# A nanobody on the helical face of a Varibaculum toxin

The surface covered by this nanobody was mostly helical, mixing greasy side chains with charged and polar ones beside a short strand. It belonged to a RelE/ParE family toxin of a type II toxin-antitoxin system from Varibaculum, possibly a single domain of the protein.

Target sequence: MGSYLIKYSDEALQDLKNIFEYIAIQLREPVIAAAQVNRIRECIRSLEQFPARNKVVAWEPWHSLEMRQIPVDNFIAFYTIDNDTSAVNVVRVFYGKRDVQSYVRQSS

Starting nanobody: QVQLVESGGGLVRTGGSLRLSCAASGSKLEFYETKWYRQAPGLQREWIATIYFFGYPVYASSVEGRFTGSRENEETVYLYLNNLEPEDTAVYYCEVDDLLTGRRYWGQGTQVTVSS

Here is the predicted structure of the unmutated complex.
């Protein structure tokens, strides 16, 4: 009944690894780093239920791709829903104060 | 089908060391998390370590400082058991979560016996 399989892209997993490494190594706070990444993953796991509760982002190119977002502390996870396969595809995880729209356009 | 195989168990004297391994067969796992558990005769299964996919290990207080987990490559995770004591005698199990597919795997266990 409405349960979705959470799938991570390679890029999303690398984003999480980079978040860990920044906090753990550059800020020298490995315990906090692990807790932060695990909190992000737990929030993402909640998308197994009712993943459409978060609206599609309002800006292109991700609006047309039906990209949704979920905030976790100072981070935002971006994902799509594939209802044909009952999957949530986690695409990226960014720091929330980053200009994500400009970054995404430059990366295309 | 991915199957996990634990190995490296055996008989060792108090104060000795062993290296356990947890290896996937049938497929390579690129982003995965490993948990180690042990079960001594007559006791409940005990979590002892997690090696997160980003390489950070956490340990139960009962083994912290003596056991070290590390990810060797995309196919194998090790658990180094140092300064072993008779109460470390148990069957040791690994569990692997594949984060790309969302699937979980577990192995049959490897026996560790520590003699005085």
């Amino acid at each position: 009944m409405g349960s979705y399989l959470i799938k991570y892209s390679d890029e999303a997993l690398q984003d999480l690894k980079n978040i860990f490494e920044y906090i753990a190594i550059q800020l020298r706070e490995p315990v906090i780093a692990a807790a932060q990444v695990n909190r992000i993953r737990e929030c993402i796991r909640s998308l197994e239920q009712f993943p459409a509760r978060n609206k599609v982002v309002a800006w292109e190119p991700w609006h047309s791709l039906e990209m949704r977002q979920i905030p976790v502390d100072n981070f935002i996870a971006f994902y799509t829903i594939d209802n044909d396969t009952s999957a949530v595809n986690v695409v990226r995880v960014f720091y929330g104060k980053r200009d994500v729209q400009s970054y995404v356009r430059q990366s295309s | 089908q991915v199957q996990l195989v634990e190995s490296g168990g055996g008989l060792v004297r108090t104060g000795g060391s062993l290296r356990l391994s947890c290896a996937a067969s049938g497929s390579k796992l690129e982003f995965y998390e490993t948990k180690w558990y042990r079960q001594a005769p007559g006791l409940q299964r005990e979590w002892i370590a997690t090696i997160y996919f980003f390489g950070y290990p956490v340990y139960a207080s009962s083994v912290e400082g003596r056991f070290t987990g590390s990810r060797e490559n995309e196919e194998t995770v090790y658990l180094y058991l140092n300064n072993l004591e008779p109460e470390d005698t148990a069957v040791y199990y690994c569990e692997v979560d594949d984060l790309l597919t969302g699937r979980r795997y577990w192995g049959q266990g490897t026996q560790v016996t520590v003699s005085s």

All structures and outcomes described here were computed, and none was measured. Numbering runs sequentially along each chain, without an antibody numbering scheme. Each mutant was built from and compared with the baseline, the best design up to that point.

## p.Phe53Leu and p.Leu100Ile

With p.Phe53Leu in CDR2 and p.Leu100Ile in CDR3, the mutant performed on par with the baseline in silico. Phe53 had rested on the target's Leu13 and Leu16, whereas the smaller leucine found no lasting contact. Ile100 kept target Leu13 but lost Asp10. A new salt bridge from binder Glu33 to target Arg45 may have offset these losses.

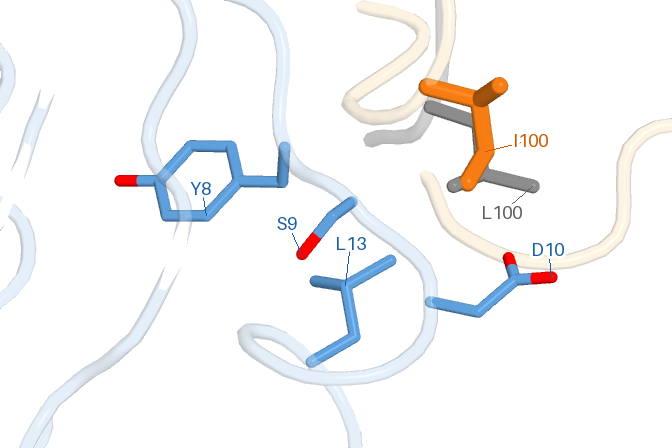
p.Leu100Ile near target Asp10 and Leu13, with the old side chain gray, the new one orange and target residues blue. Dashes in these pictures mark polar contacts in a single prediction; a bond that most other predictions lack is treated as absent in the text.

## p.Glu30Ala and p.Phe54Asp

The pairing of p.Glu30Ala in CDR1 with p.Phe54Asp in CDR2 underperformed heavily in silico, and no reliable binding mode emerged. Glu30 had sat near the target's like-charged Asp10, while Phe54 had covered its Phe20, Ala34 and Val37. A carboxylate on that hydrophobic patch was the likelier problem, though neither mutation was tested alone.

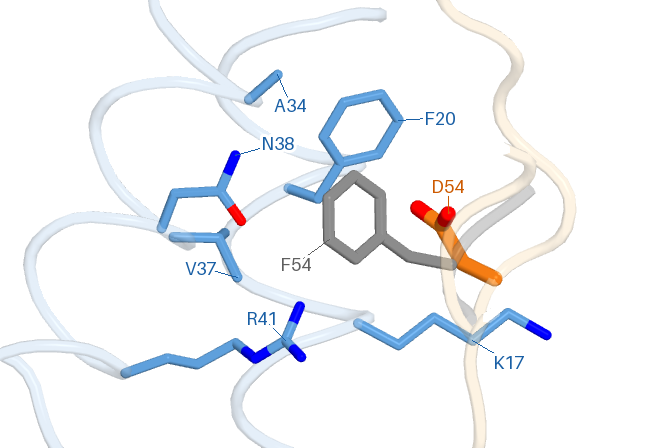
p.Phe54Asp overlaid on the baseline pose, near target Phe20, Ala34 and Val37.

## p.Glu33Arg and p.Leu99Ile

Combining p.Glu33Arg in CDR1 with p.Leu99Ile in CDR3 gave a mutant that underperformed by a wide margin and could not be placed with confidence. Glu33 had formed a salt bridge with target Arg41, so the reversal probably turned attraction into repulsion. Leu99 had lain against target Leu13 and Arg41, where isoleucine's different branching may also have mattered.

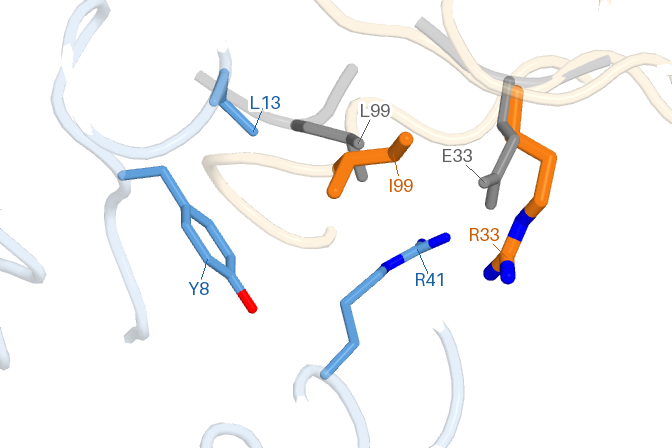
p.Leu99Ile and p.Glu33Arg overlaid on the baseline pose, near target Tyr8, Leu13 and Arg41.

## p.Phe53Met

On its own, p.Phe53Met underperformed in silico. The flexible methionine did not hold the ring's contacts with target Leu13 and Leu16, and the binder's neighboring Phe54 and Tyr56 lost target Ala34 and Phe20, respectively. New polar contacts elsewhere apparently did not compensate.

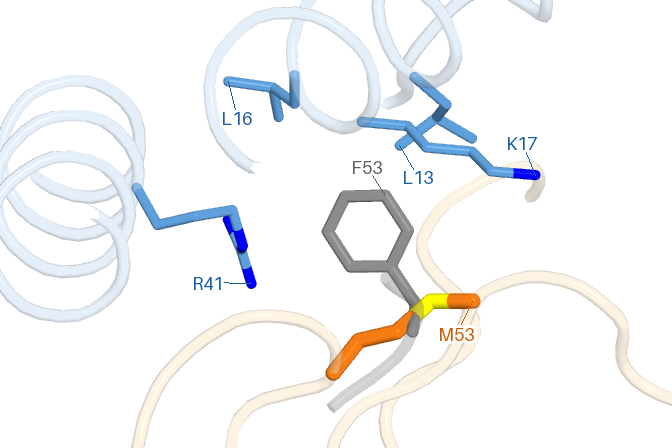
p.Phe53Met near target Leu13 and Leu16.

## p.Glu30Lys

The p.Glu30Lys mutant outperformed the baseline in silico and replaced it. Where glutamate had put a negative charge beside target Asp10, lysine formed a salt bridge. Exchanging repulsion for attraction plausibly explained the gain.

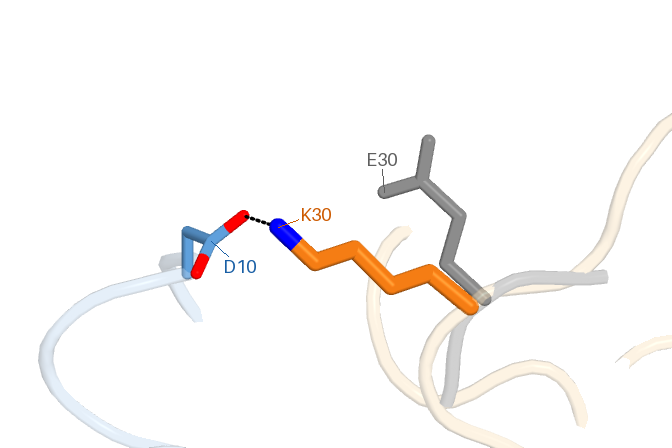
p.Glu30Lys near target Asp10.

## p.Gly102Trp

In CDR3, p.Gly102Trp underperformed severely. Glycine had only grazed the target's strand at Leu5, Ile6 and Lys7. Tryptophan instead met target Arg41, Glu42 and Arg45 in a shifted pose, and binder Glu33 lost its salt bridge to Arg41. The indole was probably too bulky for the original arrangement.

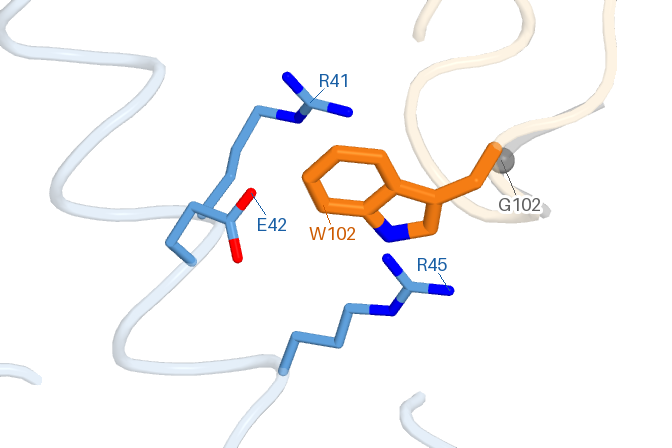
p.Gly102Trp near target Arg41, Glu42 and Arg45, with the baseline binder overlaid on the mutant's pose.

## p.Phe53Leu and p.Gly102Glu

Together, p.Phe53Leu and p.Gly102Glu greatly underperformed, leaving the complex without a dependable model. The mutant gave up the ring against target Leu13 and Leu16 and added a long acidic side chain beside the strand. Because Leu53 had been tolerated in another combination, suspicion fell on Glu102, without proof.

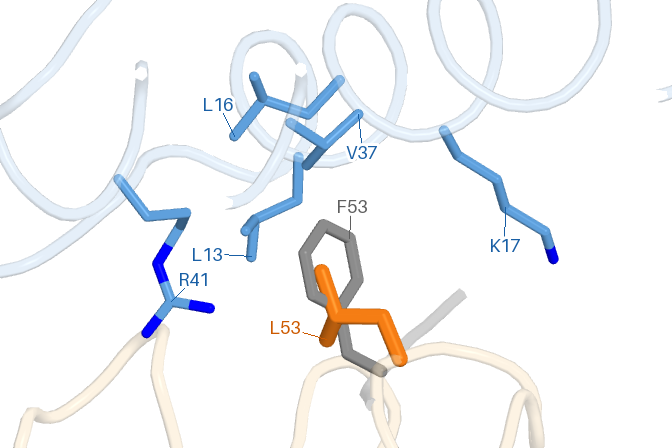
p.Phe53Leu overlaid on the baseline pose, near target Leu13 and Leu16.

## p.Phe31Glu and p.Gly102Arg

A mutant carrying p.Phe31Glu in CDR1 and p.Gly102Arg underperformed drastically in silico, with no trustworthy pose. Phe31 had leaned on target Asp10 and Leu13, so glutamate would have brought like charge toward the first and withdrawn hydrophobic cover from the second. Arginine may also have crowded the strand.

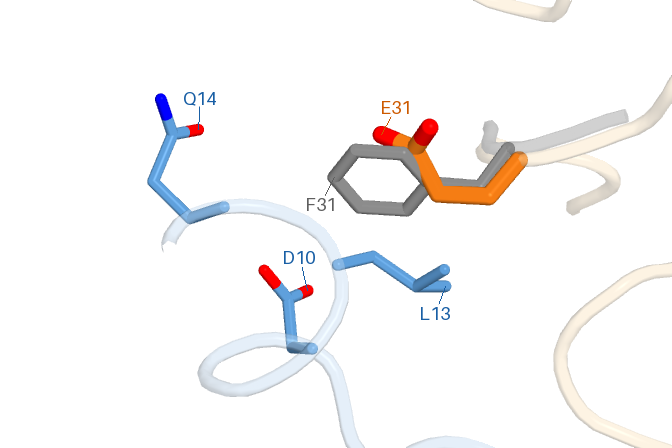
p.Phe31Glu overlaid on the baseline pose, near target Asp10, Leu13 and Gln14.

## p.Phe53Met and p.Phe54Tyr

The adjacent mutations p.Phe53Met and p.Phe54Tyr underperformed by a large margin. Met53 again made no persistent contact. Tyr54 touched target Lys17 and Phe20 but lacked phenylalanine's contacts with Ala34 and Val37, perhaps because its hydroxyl suited that nonpolar patch poorly. The salt bridge from binder Lys30 to target Asp10 also disappeared.

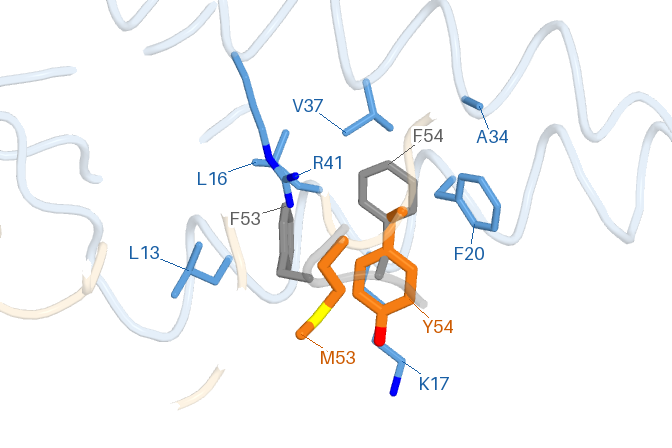
p.Phe54Tyr and p.Phe53Met near target Leu13, Leu16, Lys17, Phe20, Ala34 and Val37.

## p.Phe31Val

The p.Phe31Val mutant roughly matched the baseline, which was retained. Valine still reached target Leu13 but no longer Asp10. Binder Lys30 lost its salt bridge to Asp10, while binder Asp97 gained one to target Arg41. A ring at position 31 thus seemed dispensable.

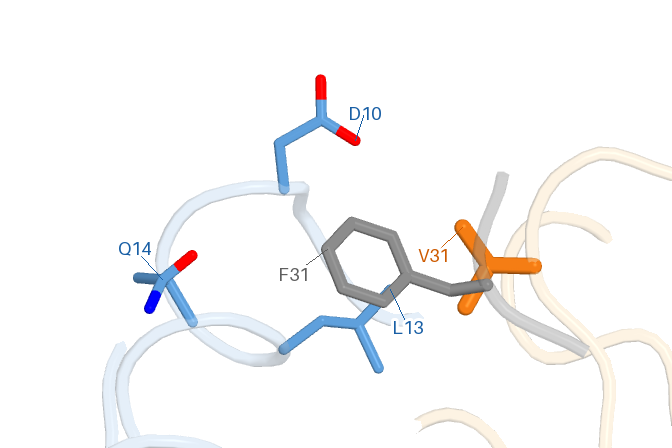
p.Phe31Val near target Asp10 and Leu13.

## p.Phe53Leu and p.Asp97Ser

When p.Phe53Leu was joined by p.Asp97Ser in CDR3, the mutant underperformed sharply and its placement became uncertain. Asp97 had only brushed target Arg41, so that contact alone did not explain the result. Losing a negative charge near the arginine may have compounded the loss of the ring against target Leu13 and Leu16.

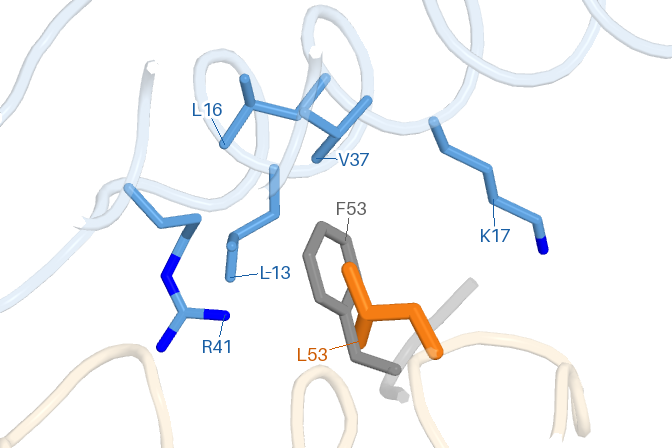
p.Phe53Leu overlaid on the baseline pose, near target Leu13, Leu16 and Arg41.

## p.Leu100Arg and p.Gly102Ala

With p.Leu100Arg and p.Gly102Ala, the design outperformed in silico and became the baseline. Leu100 had offered only nonpolar contact to target Asp10 and Leu13, whereas arginine formed a salt bridge with Asp10. Alanine's methyl group settled against target Leu5, which glycine had scarcely reached. Either change, or both, could have produced the gain.

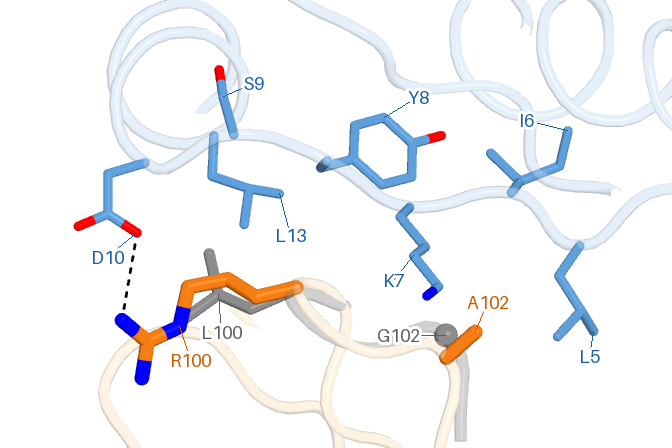
p.Leu100Arg and p.Gly102Ala near target Leu5, Asp10 and Leu13.

## p.Phe31Tyr and p.Arg100Tyr

Introducing p.Phe31Tyr and p.Arg100Tyr made the design underperform substantially. Tyr31 preserved the contacts with target Asp10 and Leu13 and added a hydrogen bond to Gln14. Tyr100, however, traded the Asp10 salt bridge for contact with target Ser9, and binder Ala102 came away from Leu5. The disturbed CDR3 seemed the more likely cause.

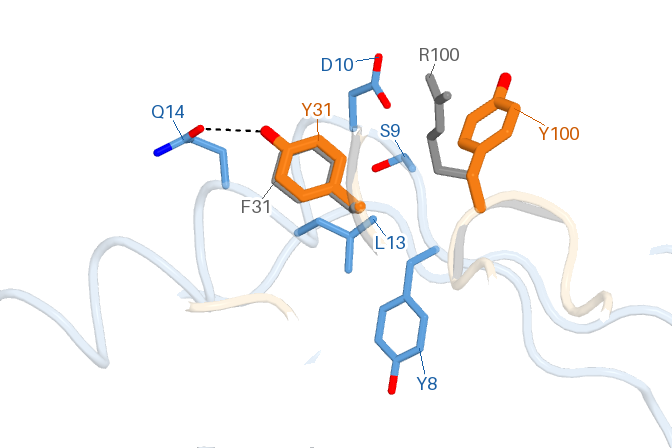
p.Phe31Tyr and p.Arg100Tyr near target Ser9, Asp10, Leu13 and Gln14.

## p.Tyr52Phe

In CDR2, p.Tyr52Phe performed about level with the baseline and was not carried forward. Removing the hydroxyl abolished a hydrogen bond to target Asn38, but the ring stayed against that residue. The bond apparently contributed little.

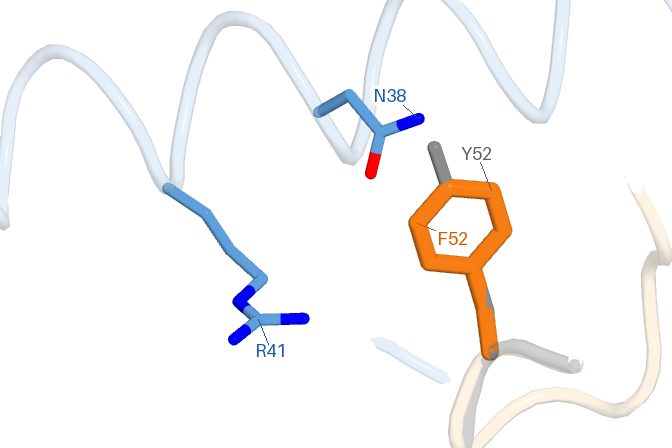
p.Tyr52Phe near target Asn38 and Arg41.

## p.Glu33Asp and p.Arg104Thr

The mutant with p.Glu33Asp and p.Arg104Thr outperformed in silico and was adopted as the baseline. The shorter Asp33 kept the salt bridge to target Arg41, and binder Phe54 gained contact with target Lys17. Neither arginine nor threonine at CDR3 position 104 engaged the target steadily. The contacts did not clearly explain the improvement or assign it to one mutation.

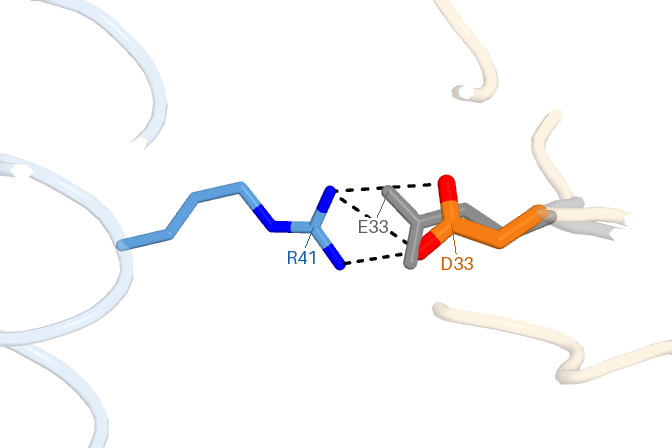
p.Glu33Asp near target Arg41.

## p.Phe53Gly

By itself, p.Phe53Gly underperformed dramatically in silico. Phenylalanine had by then bridged target Leu13, Leu16 and Arg41, while glycine merely skimmed Phe20. The pose moved, with binder Phe31 losing target Asp10 and Phe54 losing Ala34, which suggested that the ring helped seat the nanobody.

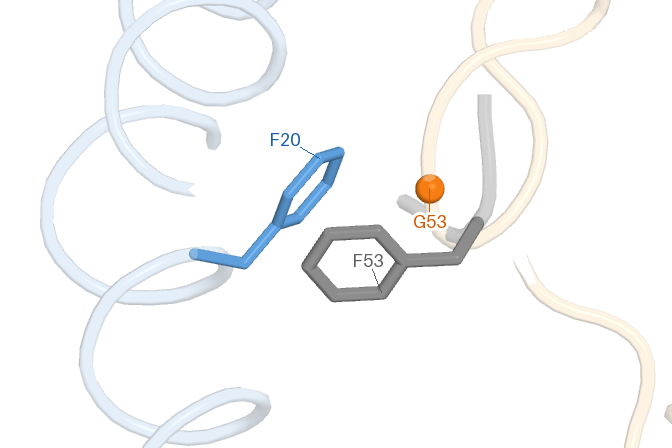
p.Phe53Gly near target Phe20, with the baseline binder overlaid on the mutant's pose.

## p.Phe31Tyr and p.Arg100Gln

Pairing p.Phe31Tyr with p.Arg100Gln gave performance comparable to the baseline, which stayed in place. Tyr31 kept the ring contacts and added hydrogen bonds to target Asp10 and Gln14. Gln100 gave up the Asp10 salt bridge and lay against target Leu13, while binder Lys30 paired with Asp10 again. Other partners for that aspartate may have made up for the missing arginine.

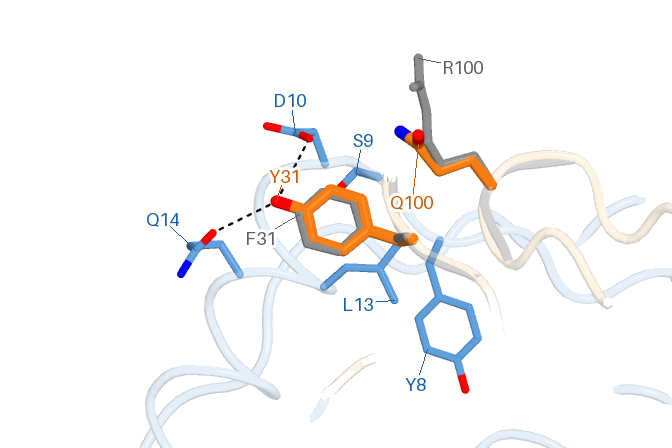
p.Phe31Tyr and p.Arg100Gln near target Asp10, Leu13 and Gln14.

## The overall best design

The best design carried p.Glu30Lys, p.Glu33Asp, p.Leu100Arg, p.Gly102Ala and p.Arg104Thr. It far outperformed the starting nanobody in silico, and its interface was predicted with confidence.

Final sequence: QVQLVESGGGLVRTGGSLRLSCAASGSKLKFYDTKWYRQAPGLQREWIATIYFFGYPVYASSVEGRFTGSRENEETVYLYLNNLEPEDTAVYYCEVDDLRTARTYWGQGTQVTVSS

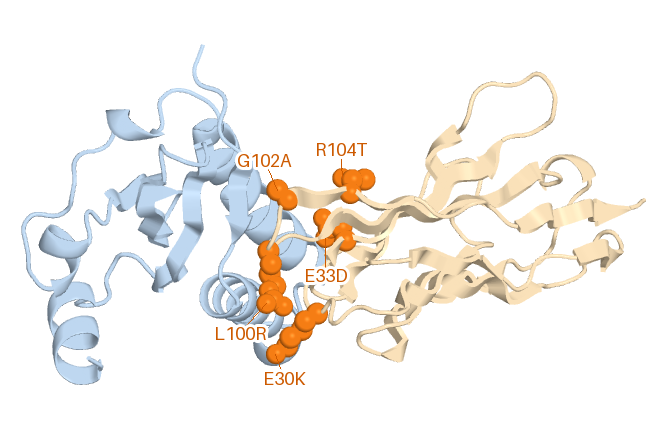
The final complex, with the target pale blue, the binder pale orange and side chains that differ from the start as orange spheres.

## What this target wanted from a binder

The predictions favored a hydrophobic center. Binder Phe53 covered target Leu13 and Leu16, Phe54 and Tyr56 shared the patch around target Phe20 and Ala34, and Leu99 lay on Leu13 and Arg41 while forming a backbone hydrogen bond with target Tyr8. Position 31 tolerated valine, and position 52 did not need its hydroxyl.

Around that center, the models preferred complementary charge: an acid at binder position 33 for target Arg41, and a base at 30 or 100 for target Asp10, with Arg100 supplying the final salt bridge. Beside the target's strand, position 102 suited a small residue such as alanine.

The predictions argued against methionine or glycine at 53, tryptophan at 102 and like charge near Asp10. With less certainty, since these came in pairs, they also disfavored arginine at 33, loss of Asp97, aspartate or tyrosine at 54, tyrosine at 100 and long charged side chains at 102.